Client: The target is a putative pre-16S rRNA nuclease from Gammaproteobacteria: MPDAPTTSGTCLAFDYGSKRIGVAVGETQLQRARPLEVVQNINGTPDWNAINELLQEWQPTDLIVGWPLTEEGLEQAITPHVGGFIKNLKKRYSIPVHKTDERFSSNAAQDVIREQRQSGQRKRKSDHEDIDMVAAALILESWFSLRE

The starting binder is: QFRSFLDFFRPVDPRYRTLARIIIEMLLDAKKKSKKNGKSSKKTSRTVKLARRLLKALKKSVSKEYPGRRELAEEFYEEALREIDEVLDLQ

Computed backbone of the complex, before any changes:
Amino acid sequence: MPDAPTTSGTCLAFDYGSKRIGVAVGETQLQRARPLEVVQNINGTPDWNAINELLQEWQPTDLIVGWPLTEEGLEQAITPHVGGFIKNLKKRYSIPVHKTDERFSSNAAQDVIREQRQSGQRKRKSDHEDIDMVAAALILESWFSLRE
Amino acid sequence: QFRSFLDFFRPVDPRYRTLARIIIEMLLDAKKKSKKNGKSSKKTSRTVKLARRLLKALKKSVSKEYPGRRELAEEFYEEALREIDEVLDLQ
């Protein structure tokens, strides 16, 4: 007899950046995330129409946002802007919003992402967007692992 | 099939395993969409390119952090490249 899950649901995770916001989707019951898309962030103003469309399509039960801190636990220059983004999410939607400390997401995996963002490879605009989506998936997977 | 995936990442930092799983699932999704459409798309091609770049970077990072695992990292990388080539051949 199948059980009705009491905590199952779709989650969206966000990797907030000054120019772009990476988005990933995952299922709490499966503990799995995948890259989804990138939302533009123009002069600190996210494309809220795009975010609203994502929420309408996926009907997430939880929203997760990566929280940037130094290894010492201090805020970075972008951290207050991430705080503002979280505040706007909470104001616009009645869905729980969680912070995930990016220090816990793995130095090794984040080093791979950071290297790809900084490498001397010829970079197209779309290459940055693709990497941002993968970073969001790492954030969501990190959040799932902390709930275990 | 990515059977070496579990063997390769079992003794390695689980966060490398998470990134590798995400990459593999991206490739499998791209392969499924290719079979459905019968043609390569711009989005599928971009996904395969990204997966290739991330796999190469992942191999490099694991080889650097775990030098005793360098040959296993290379075997995983080569297996993943064969899966990428299969996706491209379906397109």

Consultant: Every structure and binding outcome here is a computational prediction, not a measurement.

Client: If the L54F mutant were built, would it beat the starting design?

Consultant: Probably not; they are predicted to be even. In binder helix 3, L54 rests against target Q116 and V134. The larger ring also reaches V112, I113 and I131, but filling more of this greasy patch brings no evident benefit.

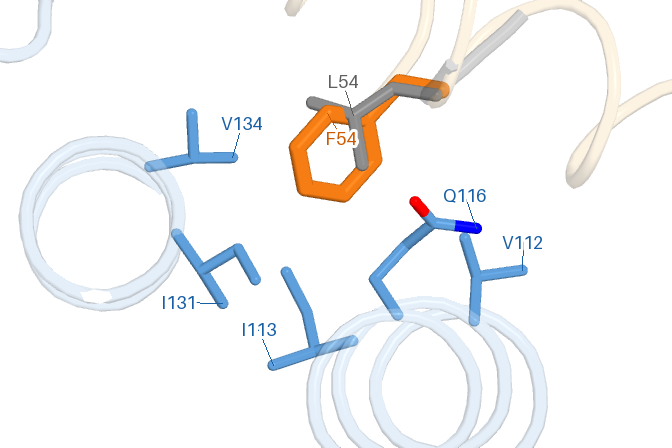
L54F near target V112, I113, Q116, I131 and V134, with the old side chain gray, the new one orange and target residues blue. Each close-up shows one of several predicted models, with close polar atoms joined by dashes; some don't hold up in repeat predictions, and the text doesn't count them.

Client: Would R15Q/I22T be a step backward?

Consultant: Yes, predicted binding worsens. In helix 2, R15 lies against target S105 and S106, and I22 against P35, A137 and L138. The mutant has no reliable docking position. Polar threonine may suit that hydrophobic patch poorly, but either substitution could be responsible.

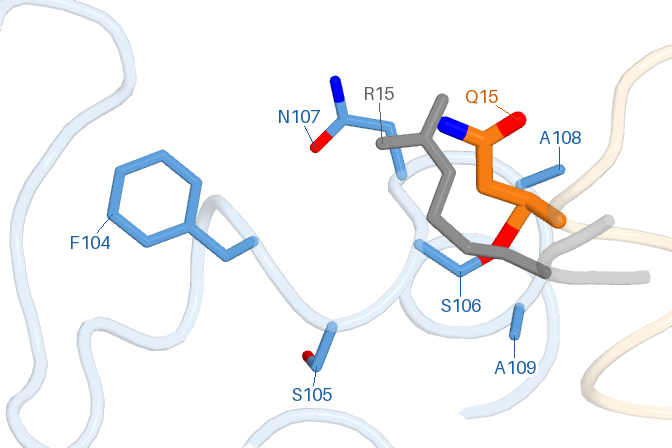
R15Q beside the target stretch from F104 to A109.

Client: Does S61N tend to improve or spoil binding?

Consultant: Neither, in the model. S61, in helix 3, only grazes target V112 and E115. Asparagine makes fuller contact with V112, apparently too little to matter.

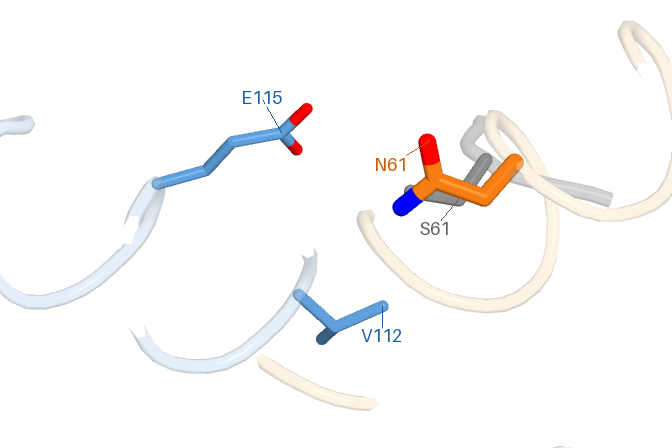
S61N near target V112 and E115.

Client: Tag S61V as better, worse or a tie.

Consultant: A predicted tie. Valine also settles against target V112, so a modest contact there seems insufficient, whether the side chain is polar or hydrophobic.

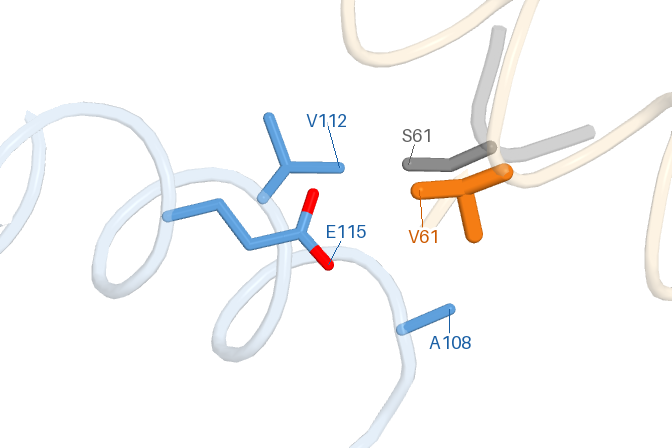
S61V near target A108, V112 and E115.

Client: Would K49E outdo the incumbent, still the starting design?

Consultant: Probably not; they come out level. K49, in helix 3, sits near the like charge of target R124. Glutamate removes that pairing but finds no lasting partner, suggesting the repulsion costs little.

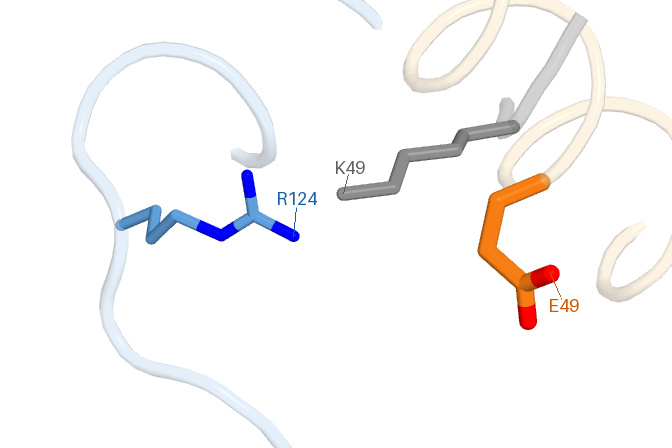
K49E near target R124.

Client: Is R15G/S61H a setback?

Consultant: No, it is a large predicted advance and becomes the incumbent. Glycine gives up arginine's contacts with target S105 and S106, just brushing S106 and A109, while binder D13 now meets A108. H61 lies against target D111 and V112 and hydrogen-bonds to E115, a bond neither asparagine nor valine makes. That bond or the reduced bulk at 15 could help; neither substitution is tested alone.

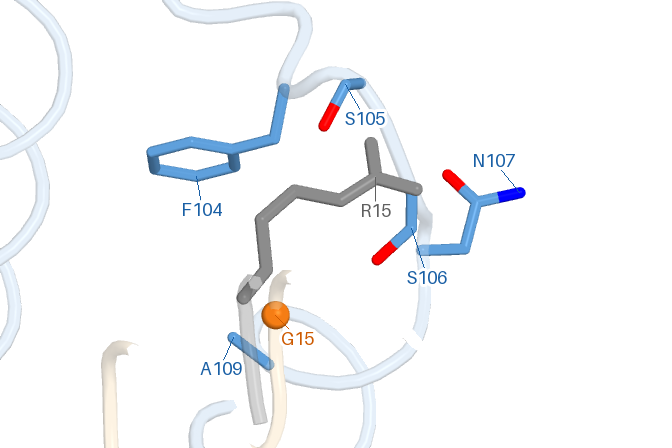
R15G near target F104, S105, S106, N107 and A109.

Client: Does L19R help or harm binding?

Consultant: It does great harm to predicted binding. L19, in helix 2, contacts target V112, and with arginine no dependable pose emerges. Forcing a charge into hydrophobic surroundings is the likely problem.

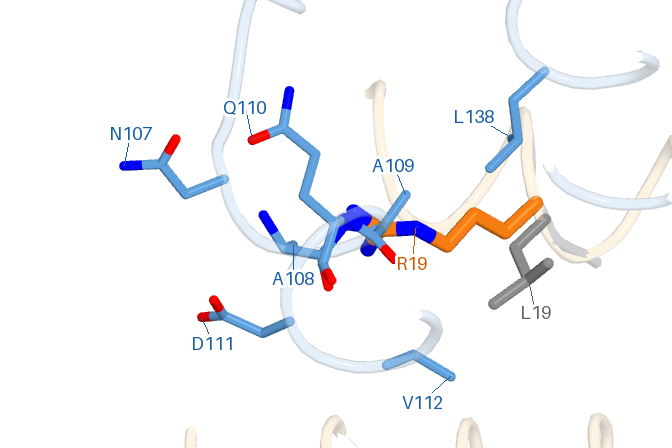
L19R laid onto the earlier design's pose, near target A108, A109, V112 and L138.

Client: Better, worse or tie for R21L?

Consultant: Better, by prediction, and it is carried forward. R21, in helix 2, forms a salt bridge with target E141 but also lies against positively charged R32. Leucine gives up the bridge, still touches E141 and leaves R32 alone, so relief of repulsion may explain the gain. Binder R46 also picks up a salt bridge to target E129.

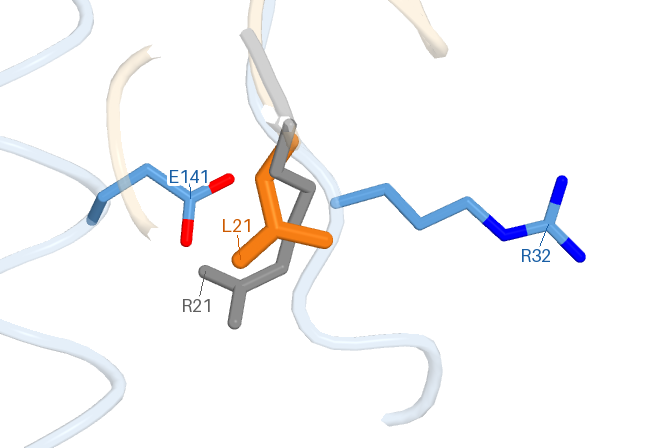
R21L near target R32 and E141.

Client: Would L21R/K64R bind better than that incumbent?

Consultant: Probably not; it is expected to fall short. R21 regains the bridge to target E141 along with the unfavorable closeness to R32. Position 64, in helix 3, makes no stable target contact with either residue, so suspicion falls mainly on the reversion.

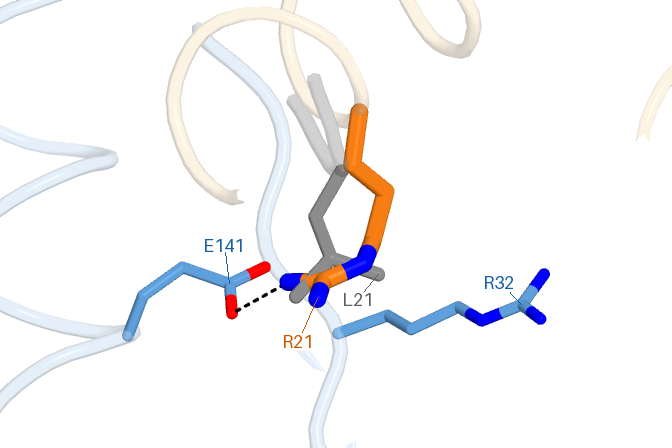
L21R near target R32 and E141.

Client: Would L19F/E25Y lose ground?

Consultant: Yes, modelled binding weakens. F19 keeps leucine's contacts with target V112 and L138 and adds A109, I113 and V134. Y25, also in helix 2, lies along target R32, A33 and R34 but forfeits glutamate's salt bridge to R32. The lost bridge or crowding by the rings may outweigh the broader contact.

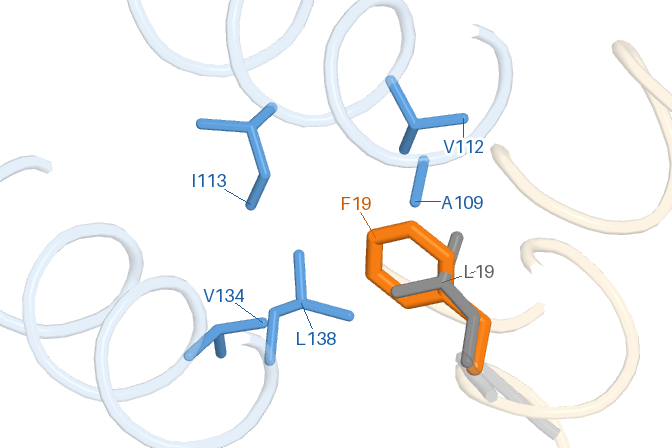
L19F near target A109, V112, I113, V134 and L138.

Client: What does D13E/D29T/R46F/R53W do to binding?

Consultant: It spoils it badly in the prediction. Loop residue 13 keeps its hydrogen bond to target S106, but threonine at 29, in helix 2, drops the salt bridge to R34. In helix 3, F46 loses the bridges to target E129 and D130. W53 touches target Q116 and H128 without arginine's hydrogen bonds to Q116 and the D127 backbone. These polar losses plausibly add up, though their shares are unknown.

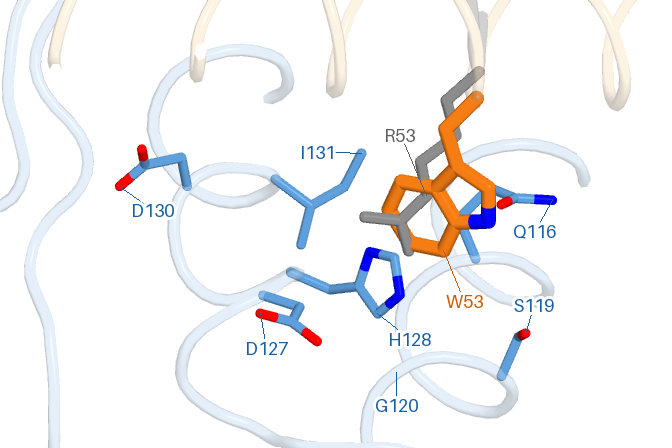
R53W near target Q116, D127, H128, D130 and I131.

Client: Which tag does E25K get?

Consultant: Worse, by a large predicted margin. Binder E25 pairs with target R32; lysine breaks that bridge and lies against R34. This lone substitution puts a positive charge beside an arginine-bearing strand, suggesting that an acid belongs here.

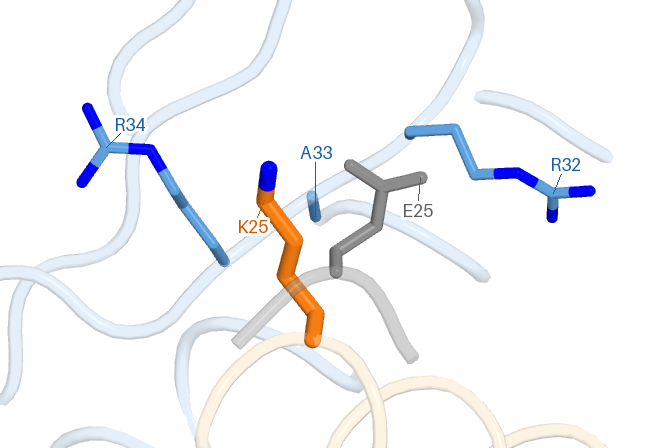
E25K near target R32, A33 and R34.

Client: Would T18A/L21R/K64R/D89A beat the incumbent?

Consultant: Most likely, yes; the predictions make it the new incumbent. In helix 2, alanine at 18 keeps threonine's contact with target E141 but lets go of L138. R21 bridges to E141, this time without sitting close to R32. Positions 64 and 89, the latter in helix 4, have no persistent target contact. Since L21R/K64R alone loses, the difference lies with T18A, D89A or both. Perhaps the smaller residue at 18 lets R21 approach E141 more favorably.

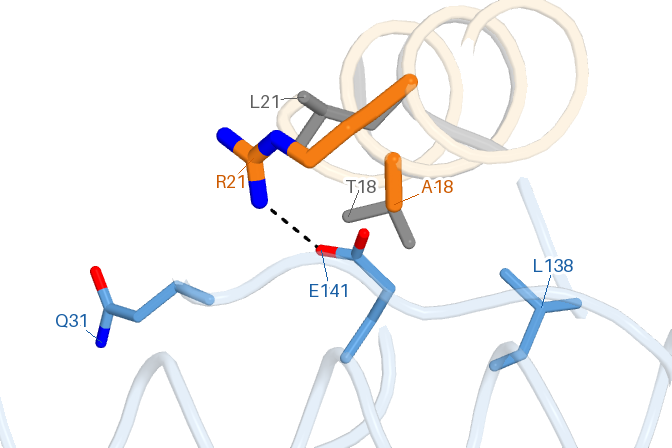
T18A and L21R near target Q31, L138 and E141.

Client: Is V87A a step backward?

Consultant: Yes, predicted binding declines. Neither residue at this helix 4 position holds a target contact, yet binder R46 loses its bridge to target E129, and R53 its contact with I131. Valine may support the binder's own fold.

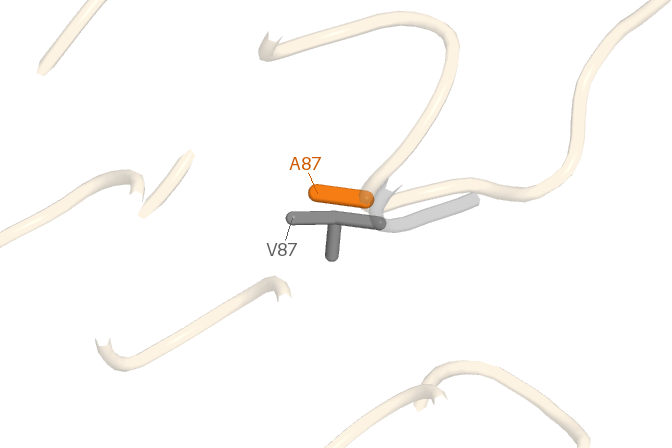
V87A, with no target residue close enough to draw.

Client: Does R3Y/L50F/R53T/K60F improve or spoil binding?

Consultant: It is predicted to spoil it severely. Y3, in helix 1, replaces a like-charge encounter with a hydrogen bond to target R32. In helix 3, F50 adds target I131 to leucine's D130 and V134. However, short T53 loses arginine's hydrogen bonds and scarcely reaches target Q116, while F60 abandons the salt bridge to E115. Those losses probably dominate.

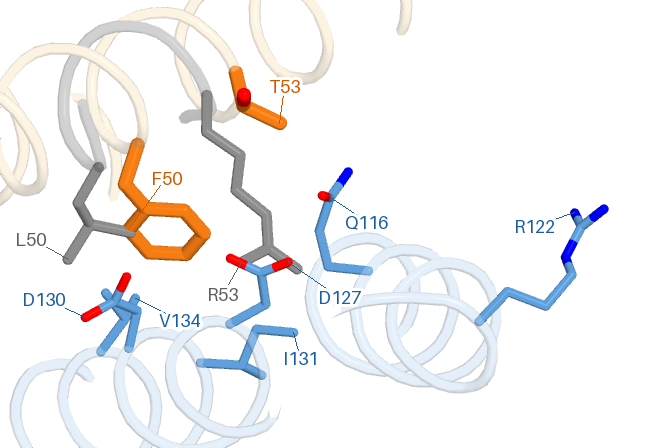
R53T and L50F near target Q116, R122, D127, D130, I131 and V134.

Client: How would you tag R53M/L58M?

Consultant: Much worse, as modelled. M53 retains contact with target I131 but cannot reproduce arginine's hydrogen bonds. Position 58, also in helix 3, has no regular target contact before or after. The pose shifts, and binder D13 trades its bond to target S106 for one to N107. R53 may hold the binder in register, though an internal effect of L58M remains possible.

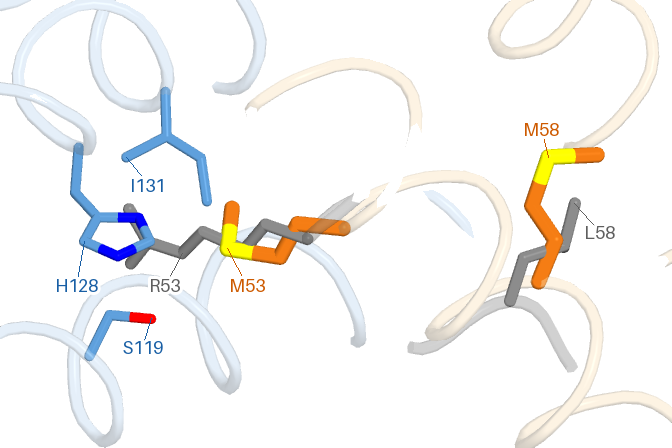
R53M and L58M near target S119, H128 and I131, with the old binder laid onto the new pose.

Client: If R17A were built, would it surpass the incumbent?

Consultant: Probably not; it is expected to fall far short. Position 17, in helix 2, has no sustained target contact either way. Binder D13 slips from target A108 and L19 from L138, but the contacts do not explain so large a drop.

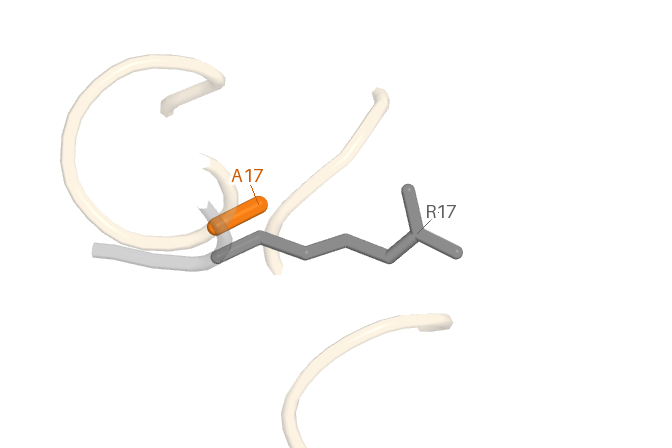
R17A, with no target residue within drawing range.

Client: Would R53Y/H61V set the binder back?

Consultant: Yes, predicted binding worsens sharply. Y53 touches target Q116 without arginine's hydrogen bonds. V61 still meets target V112 but loses histidine's bond to E115, and a new bridge from binder R64 to E115 does not make up the deficit. Either loss could matter.

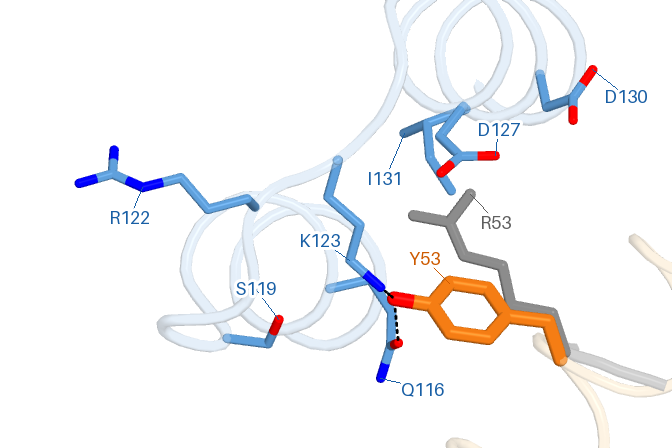
R53Y near target Q116, R122, D127, D130 and I131.

Client: Which design is best overall?

Consultant: The incumbent carrying R15G/T18A/S61H/K64R/D89A, with position 21 back to arginine. It has a confidently modelled interface and is predicted to bind far better than the start.

Its sequence is: QFRSFLDFFRPVDPGYRALARIIIEMLLDAKKKSKKNGKSSKKTSRTVKLARRLLKALKKHVSREYPGRRELAEEFYEEALREIDEVLALQ

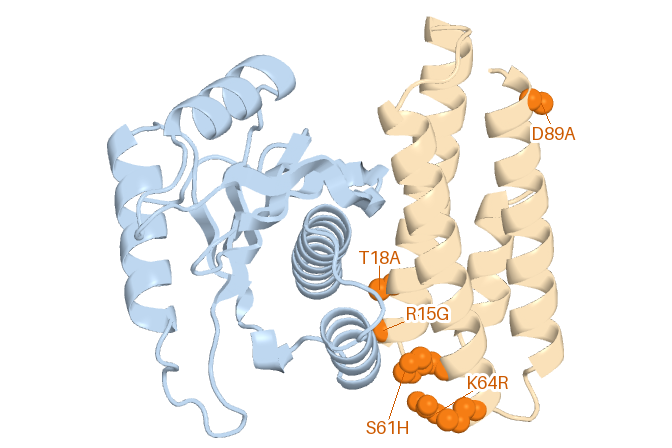
The final complex, with the target pale blue, the binder pale orange and side chains that differ from the start as orange spheres.

Client: What does this target want from a binder?

Consultant: The predictions favor a hydrophobic center on helices 2 and 3, with binder L19, I22, L50 and L54 covering target P35, V112, V134, A137 and L138. Aromatic replacements show no advantage there, and a charge at 19 is strongly disfavored.

Around that center, they favor matched polar partners: binder acids E25 and D29 facing target R32 and R34, binder R46 facing E129 and D130, and binder K60 and H61 facing E115. R53, bonding to target Q116 and the D127 backbone, looks especially valuable: every mutant replacing it fares far worse, though each carries other substitutions. Glycine at 15 is favored together with H61. Position 21 suits leucine, or arginine when accompanied by T18A/D89A.

The predictions argue against a positive charge at 25, against trading polar bonds for bulk, and against trimming R17 or V87, which matter despite having no steady hold on the target.